# A Minibinder for the Strands of a Chitinophaga FHA Domain

An exposed beta strand poses a double chemical problem: its backbone offers hydrogen bonds with strict geometry, while the surrounding side chains mix greasy, polar and charged surfaces. Here such a site, on an FHA domain-containing protein from Chitinophaga, was the target of a 64-residue minibinder. All structures were computed, and each outcome came from comparing predicted interfaces rather than from measurement.

Target sequence: MEKIATPIGIRLTNKVTNRYFELKFFNAAHFGREKMGKSIFNDNSISRNHCMIKLIKDDYWVVDVGSTYGTFVEVDGEDIACTSLVQLQNGGTLKLATIPFLVEYIY

Starting binder: MVRLVAIKRLPDGKIYLMIIVNGEKIEVPLTDDEVDSAPEAKSEEVKKFLREVLEQADEYLKDL

Backbone model:
């Protein structure tokens, strides 16, 4: 028994400012400054269309979609570039450019 | 103790995997027919996991 529920969305909390963005979505969604606007106010390092997050089974996965400064996931203290499709752990850290976000699954 | 961390299709047609095995990150570029001979696949548990991931690779990588 791996997980008790399928998530319905993601909350991203900027770890520096504590501002957050939530999105409930089916399958996949693009994330970036265009969609997250107010939550990342005045941060031009994050591209308008920065990454895509997709739900596969019960976990979210992220891939960079041509951002200027990259998308990274922190795994065991190391930043893994999302030039691959990379797993987002509930409670983990996603970096858009250099901006760290706490990742939380919404159920 | 095996977890998939990252997956990507390489230009040569192989599938790149980053997995964690007993706390160690391991990078594996594979095709299906290389699983049994891969030096990174040292146990039957890891071989079985790699086969399962490769069988599902299209699901992970579609629309990318």
């Amino acid at each position: 028994m791996e997980k008790i529920a399928t998530p319905i969305g993601i909350r991203l909390t900027n770890k520096v400012t504590n501002r957050y963005f939530e999105l409930k979505f089916f399958n996949a969604a693009h994330f970036g400054r265009e969609k997250m606007g107010k939550s990342i106010f005045n941060d031009n390092s994050i591209s308008r269309n920065h990454c895509m997050i997709k739900l596969i089974k019960d976990d979210y996965w992220v891939v960079d979609v041509g951002s200027t400064y990259g998308t990274f996931v922190e795994v065991d203290g190391e930043d893994i570039a999302c030039t691959s499709l990379v797993q987002l752990q509930n409670g983990g850290t996603l970096k858009l450019a250099t901006i760290p976000f706490l990742v939380e699954y919404i159920y | 103790m095996v977890r998939l961390v990252a997956i990507k299709r390489l230009p040569d047609g192989k599938i790149y995997l980053m997995i964690i095995v007993n706390g160690e990150k391991i990078e594996v570029p594979l095709t299906d027919d290389e699983v049994d001979s891969a030096p990174e696949a040292k146990s039957e548990e890891v071989k079985k996991f790699l086969r399962e991931v490769l069988e599902q690779a299209d699901e992970y990588l579609k629309d990318l």

In the starting model, the binder's first strand paired with the target backbone, Val5 with target Gln87 and Ile7 with target Leu85. Its second helix lay against target Ile56 and Trp61, and its other strands reached target Glu78 and Ile80. Each trial made one or more swaps in the parent sequence, meaning the best design up to that point.

## The first strand and the second helix

In trial 1, predicted binding to the target was greatly reduced after R3I. Binder Arg3, on the first strand, had hydrogen-bonded to target Gln87 and rested against Gln89. The variant could not be placed reliably on the target, plausibly because isoleucine is shorter and has no side-chain donor for a glutamine amide. The swap was dropped.

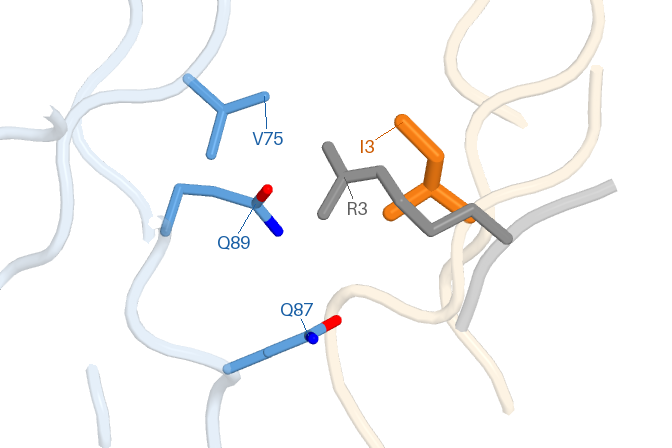
The R3I swap is shown near target Val75, Gln87 and Gln89, with the old side chain gray, the new one orange and target residues blue. These views use one predicted model apiece and draw its polar contacts as dashes; the text counts only contacts that most of the models share.

With L4I, A6E and E59S in place in trial 2, modelled binding was far weaker than for the parent sequence. Binder Leu4, Ala6 and the helix residue Glu59 had leaned on target Trp61, Val86 and Ile56, respectively. No dependable complex emerged, and the set was discarded. A charge beside valine may have been costly, but that swap was not tested alone.

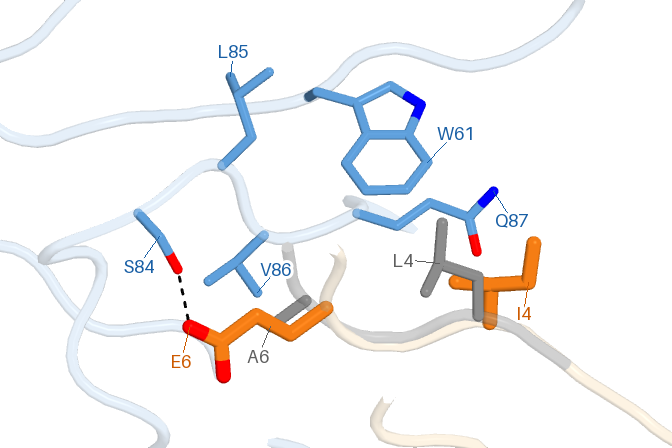
The A6E and L4I swaps appear with target Trp61, Leu85 and Val86.

Trial 3 made V2I, which was expected to strengthen the complex. Neither valine nor the slightly larger isoleucine kept a steady hold on the target from this first-strand position, so the contacts did not explain the gain. Ile2 entered the parent sequence.

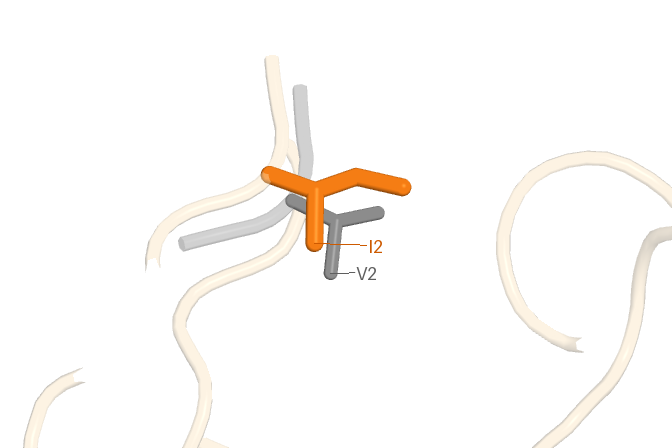
The V2I swap is shown with no target residue near enough to draw.

Trial 4 combined T31D, Q56F and Y60I, and computed binding went down sharply. On the binder's second helix, Gln56 had hydrogen-bonded to target Lys57, while Tyr60 lay against target Ile56, Trp61 and Leu85 and bonded through its backbone to Lys54. Binder Thr31, in a loop, had no regular partner. The variant had no trustworthy placement and was rejected. Losing either the amide or the broad ring at position 60 could have contributed.

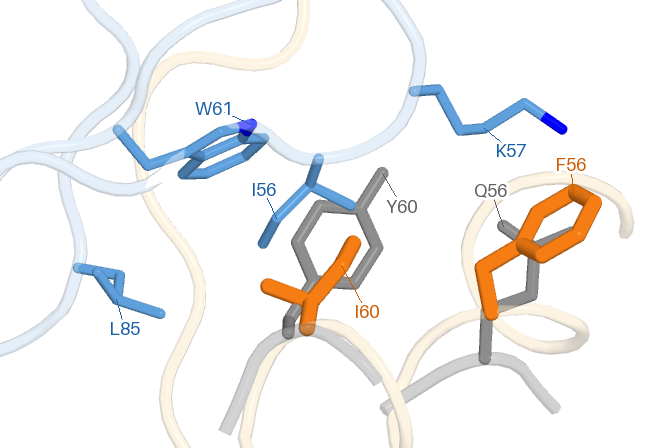
The Y60I and Q56F swaps appear with target Ile56, Lys57, Trp61 and Leu85.

In trial 5, the variant carrying A6F, I7L and Y60I was predicted to perform far worse than the parent sequence. Its position on the target was uncertain, and it was set aside. Phenylalanine added bulk where alanine had met target Val86, leucine reshaped a side chain that had rested on target Leu85, and the binder again lost its Tyr60 ring. All the replacements were hydrophobic, suggesting that greasiness could not substitute for shape.

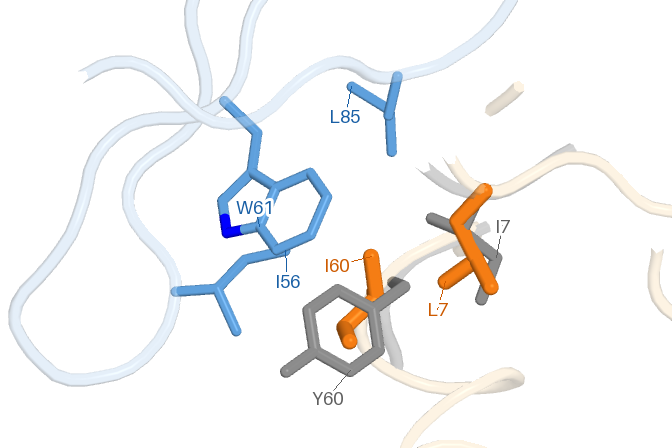
The Y60I and I7L swaps are drawn with target Ile56, Trp61 and Leu85.

Predicted binding was much reduced after K8E, Y16E and Y60H in trial 6. Binder Lys8 had lain against target Ser84, which Tyr16 on the binder's second strand only grazed. No convincing arrangement was found, so the parent sequence stayed. The new carboxylates may have repelled each other, or the smaller, more polar histidine may have covered the target's hydrophobic patch poorly.

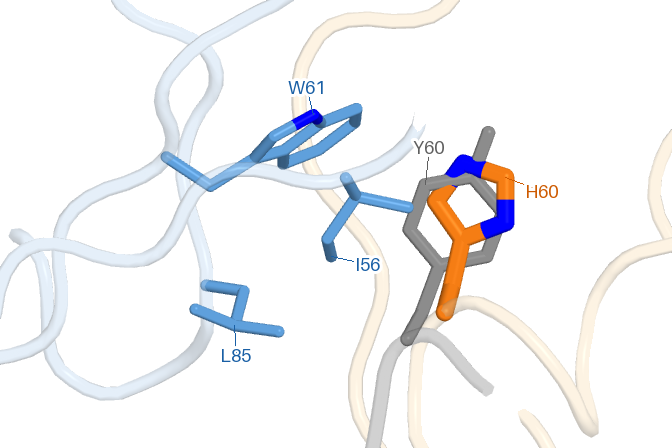
The Y60H swap is shown with target Ile56, Trp61 and Leu85.

With R3H, A6H and Y16S in trial 7, modelled binding was far weaker than for the parent sequence, in which binder Arg3 now hydrogen-bonded to both Gln87 and Gln89 of the target. The variant lacked a reliable binding mode and was dropped. Histidine was perhaps too short at position 3 and too large at position 6, while serine removed a ring near target Ser84.

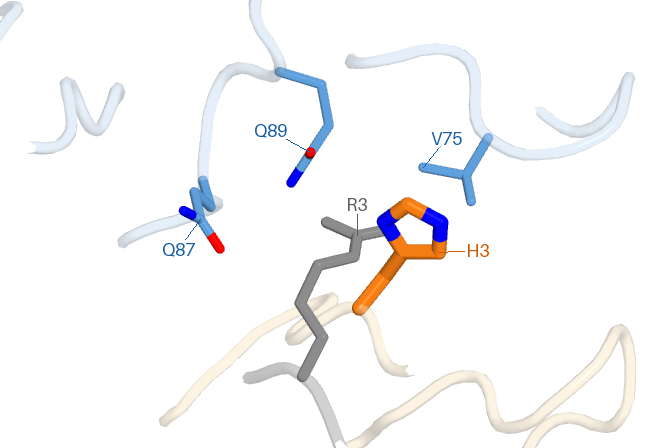
The R3H swap appears with target Val75, Gln87 and Gln89.

## The helix face and the second and third strands

Trial 8 introduced E24K, V28F and E59Y, together expected to strengthen the complex. Binder positions 24 and 28, on the third strand, had no lasting target contact before or after. Binder Tyr59 rested on target Ile56 as glutamate had, and a ring plausibly suited that hydrocarbon better than a carboxylate, although the other swaps could have acted through the fold. All three were carried forward.

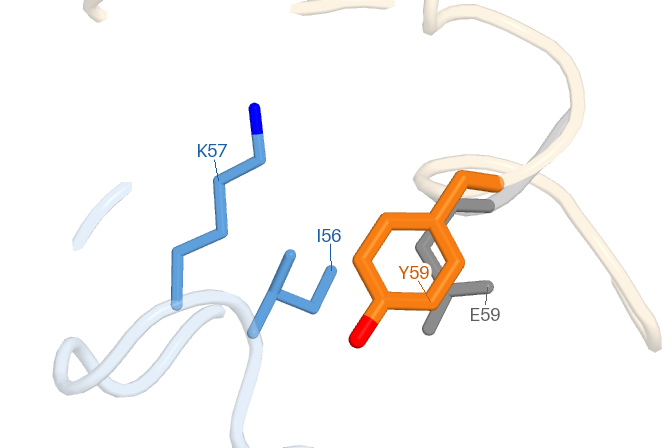
The E59Y swap is drawn with target Ile56 and Lys57.

Trial 9 brought M18Q, K25R and R51K, and computed binding went down. Binder Gln18 still met target Ile80, as methionine had. Binder Arg25 preserved the salt bridge to target Glu78 and also reached Ile80, while helix position 51 remained without a steady partner. Elsewhere, binder Tyr60 lost contact with target Leu85. A polar amide against isoleucine was one possible cause of the decline. None of the swaps was kept.

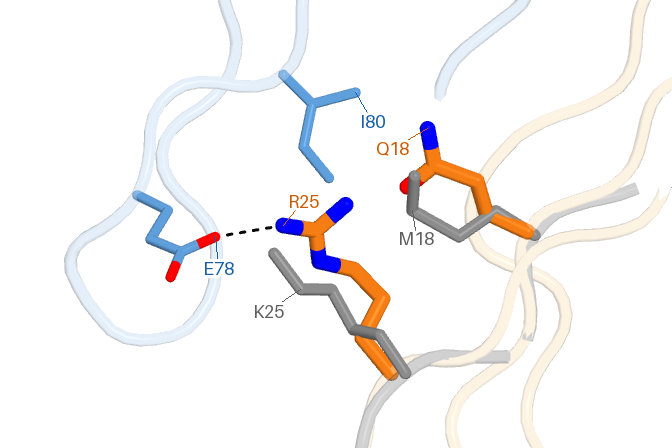
The K25R and M18Q swaps appear with target Glu78 and Ile80.

The Q56N variant of trial 10 was predicted to perform worse than the parent sequence. Asparagine carries the same amide as glutamine on a chain one methylene shorter, and the hydrogen bond to target Lys57 disappeared, apparently for lack of reach. A new bond from binder Lys25 to the backbone of target Val75 did not compensate, and the binder retained Gln56.

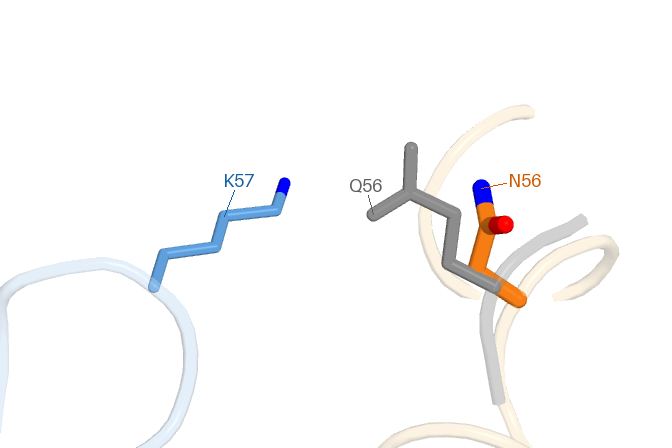
The Q56N swap is shown with target Lys57.

## Side chains along the paired strand

In trial 11, predicted binding fell steeply after L4Q, K8G and Y16T. Binder Gln4 still lay on target Trp61, but Gly8 only brushed target Ser84, as did Thr16 and the tyrosine before it. Binder Arg3 lost its hydrogen bond to target Gln87, and binder Tyr60 its contact with target Leu85. A polar group on tryptophan or a flexible glycine in the strand may have loosened the wider interface. The set was rejected.

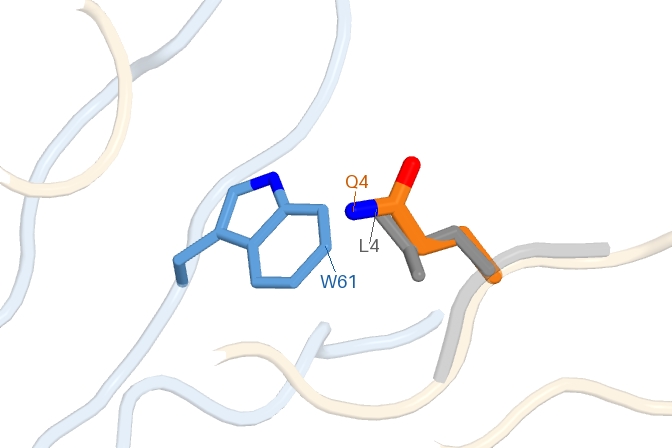
The L4Q swap is drawn with target Trp61.

With R3S, Y59F and K62E in place in trial 12, modelled binding was far weaker than for the parent sequence. The variant had no credible placement and was discarded. Phenylalanine preserved the ring that had met target Ile56, and binder Lys62, in the terminal loop, had bonded to target Lys54 through backbone, which glutamate also possesses. Given trial 1, losing binder Arg3 was the leading suspect, though the charge reversal could also have mattered.

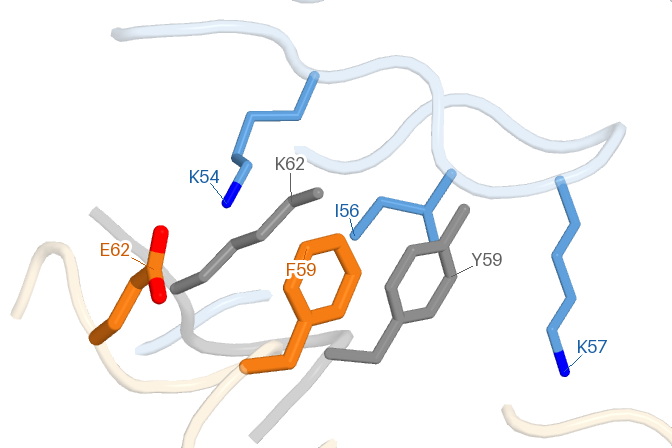
The Y59F and K62E swaps appear with target Lys54, Ile56 and Lys57.

Trial 13 made I7Q, K8M and Y59G, which were expected to weaken the complex severely. The old side chains had touched target Leu85, Ser84 and Ile56, respectively, and the new contacts could not be assigned with confidence. Glutamine put polarity at a hydrophobic contact, and glycine removed a ring and tends to destabilize helices, so either might have been responsible. The parent sequence stood.

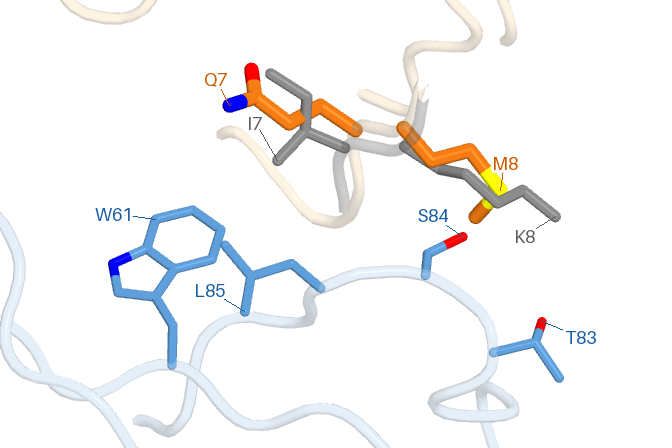
The I7Q and K8M swaps, with the variant laid onto the earlier design's pose, appear with target Trp61, Thr83, Ser84 and Leu85.

Trial 14 tested A6R alone, and computed binding dropped sharply. In the parent sequence, binder Ala6 lightly touched target Trp61, Ser84, Leu85 and Val86, sitting between the residues that paired with the target backbone. Arginine gave no dependable complex and was not kept. The position probably had little room, consistent with the earlier sets containing glutamate, phenylalanine or histidine there.

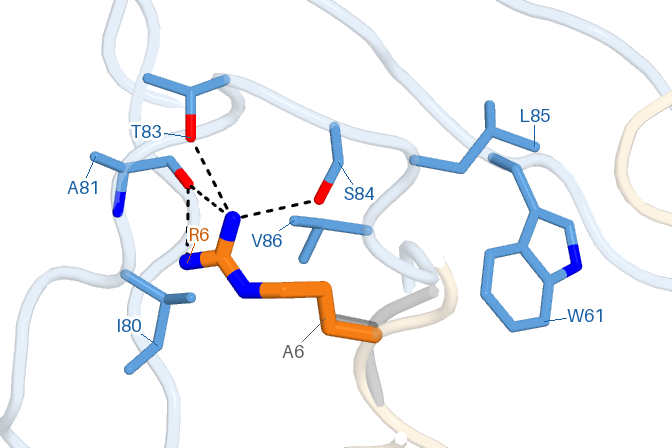
The A6R swap is shown with target residues including Trp61, Ser84, Leu85 and Val86.

## The third strand, its loop and the strand pairing

In trial 15, the K25A variant was predicted to perform worse than the parent sequence. Binder Lys25 had formed a salt bridge with target Glu78, whereas alanine made no steady contact. This single swap suggested that a long, positive side chain was useful here, and lysine stayed.

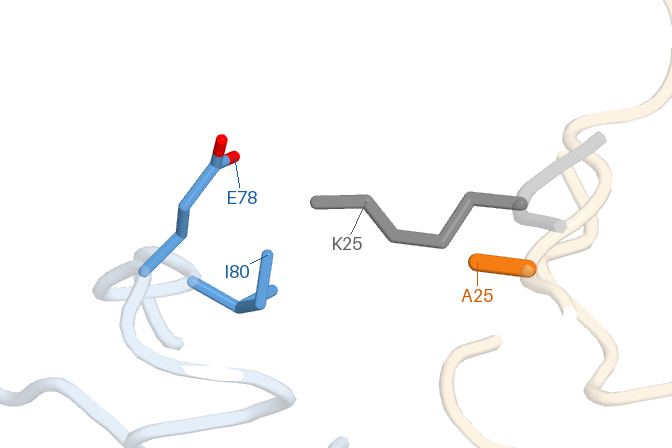
The K25A swap appears with target Glu78 and Ile80.

Predicted binding was reduced after G23A in trial 16. Both residues merely skimmed target Asp76 from a binder loop, yet binder Tyr60 lost its contact with target Leu85. The local contacts offered no explanation, although glycine may have allowed a turn that alanine strained. Glycine was retained.

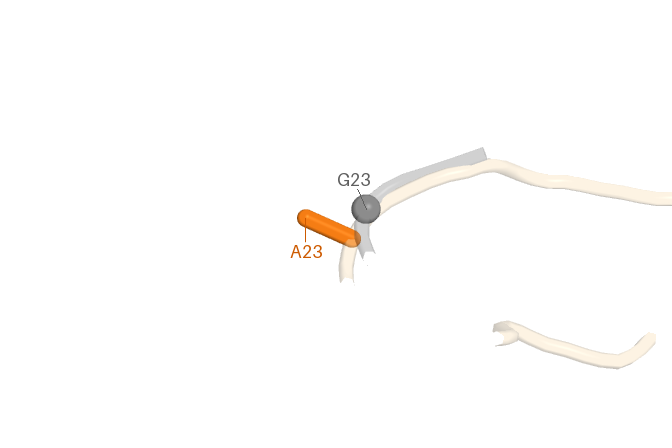
The G23A swap is shown with no target residue within drawing distance.

With A6P, K8A and Y59R in trial 17, modelled binding was far weaker than for the parent sequence. The variant could not be positioned reliably and was dropped. Proline lacks a backbone NH and may have distorted the paired strand. Alanine also shortened the side chain beside target Ser84, and arginine put a charge where tyrosine had met target Ile56.

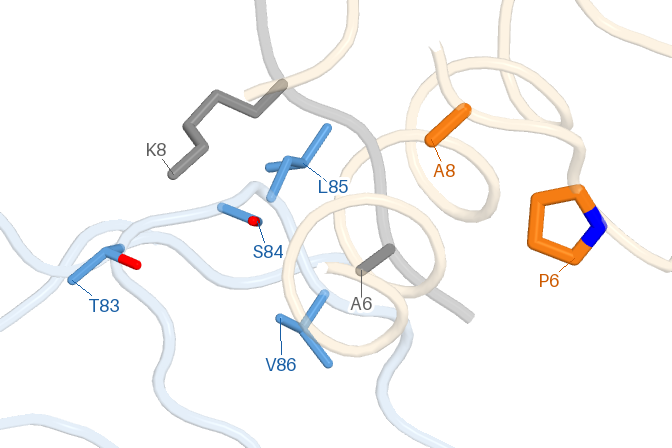
The K8A and A6P swaps, with the variant laid onto the earlier design's pose, appear with target Thr83, Ser84, Leu85 and Val86.

Trial 18 introduced L4K, V5S and L64I, which were expected to weaken the complex greatly. Binder Leu4 had rested on target Trp61, Val5 had paired with target Gln87, and the terminal Leu64 had touched target Leu85. No clear binding mode remained, and the set was rejected. Lysine brought charge to a hydrophobic contact and serine favors strands less than valine, but their effects could not be separated from the change at the terminus.

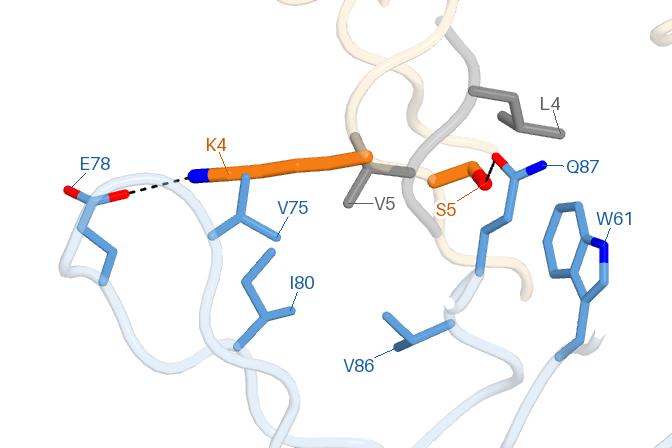
The V5S and L4K swaps are drawn with target residues including Trp61, Val86 and Gln87.

Trial 19 combined K8R, K25R and D32K, and computed binding went up. Binder Arg8 stayed against target Ser84 and added a hydrogen bond to it. Binder Arg25 kept the salt bridge to target Glu78 and gained a bond to the backbone of target Val75. Position 32, on the binder's first helix, had no steady contact in either form. Arginine's extra donors plausibly helped, but no swap was isolated, and K25R had also belonged to the losing set of trial 9. All three were kept.

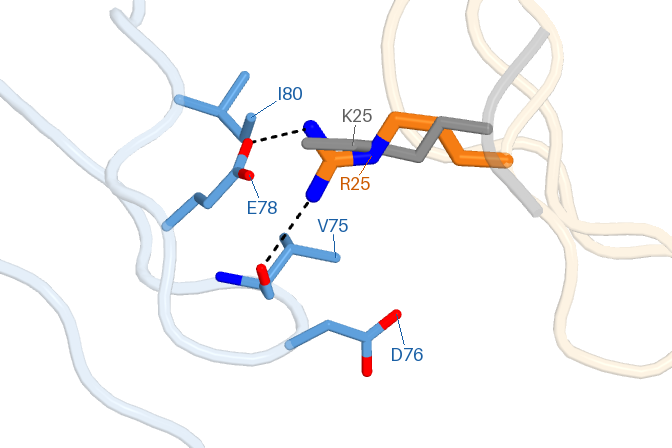
The K25R swap appears with target Val75, Asp76, Glu78 and Ile80.

## The interface as a whole

The best design overall carried V2I, K8R, E24K, K25R, V28F, D32K and E59Y. Its interface was modelled with confidence, and its predicted binding was far better than that of the starting binder.

Final binder: MIRLVAIRRLPDGKIYLMIIVNGKRIEFPLTKDEVDSAPEAKSEEVKKFLREVLEQADYYLKDL

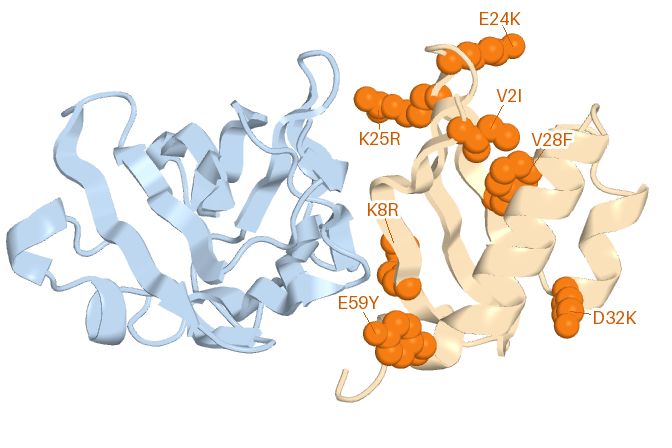
The whole final complex is shown with the target pale blue, the binder pale orange and the side chains that differ from the start as orange spheres.

The predictions favored a binder strand whose Val5 and Ile7 paired with the backbone of target Gln87 and Leu85. Along it, they preferred arginine at position 3 for target Gln87 and Gln89, leucine at 4 for target Trp61, a small alanine at 6, and a long hydrogen-bond donor at 8 for target Ser84.

Around that strand, they favored hydrophobic cover: binder Tyr60 over target Ile56, Trp61 and Leu85, Tyr59 on target Ile56, Met18 on target Ile80, and Leu64 on target Val63 and Leu85. Polar contacts needed reach, with glutamine at binder position 56 for target Lys57 and a long cation at 25 for target Glu78.

Single swaps gave the clearest predicted warnings: avoid shortening binder residues 3, 25 or 56, placing a large charged residue at 6, or giving Gly23 a side chain. Grouped swaps suggested, less firmly, avoiding polar replacements at hydrophobic contacts, removal of the Tyr60 ring, and proline or glycine in the paired strand.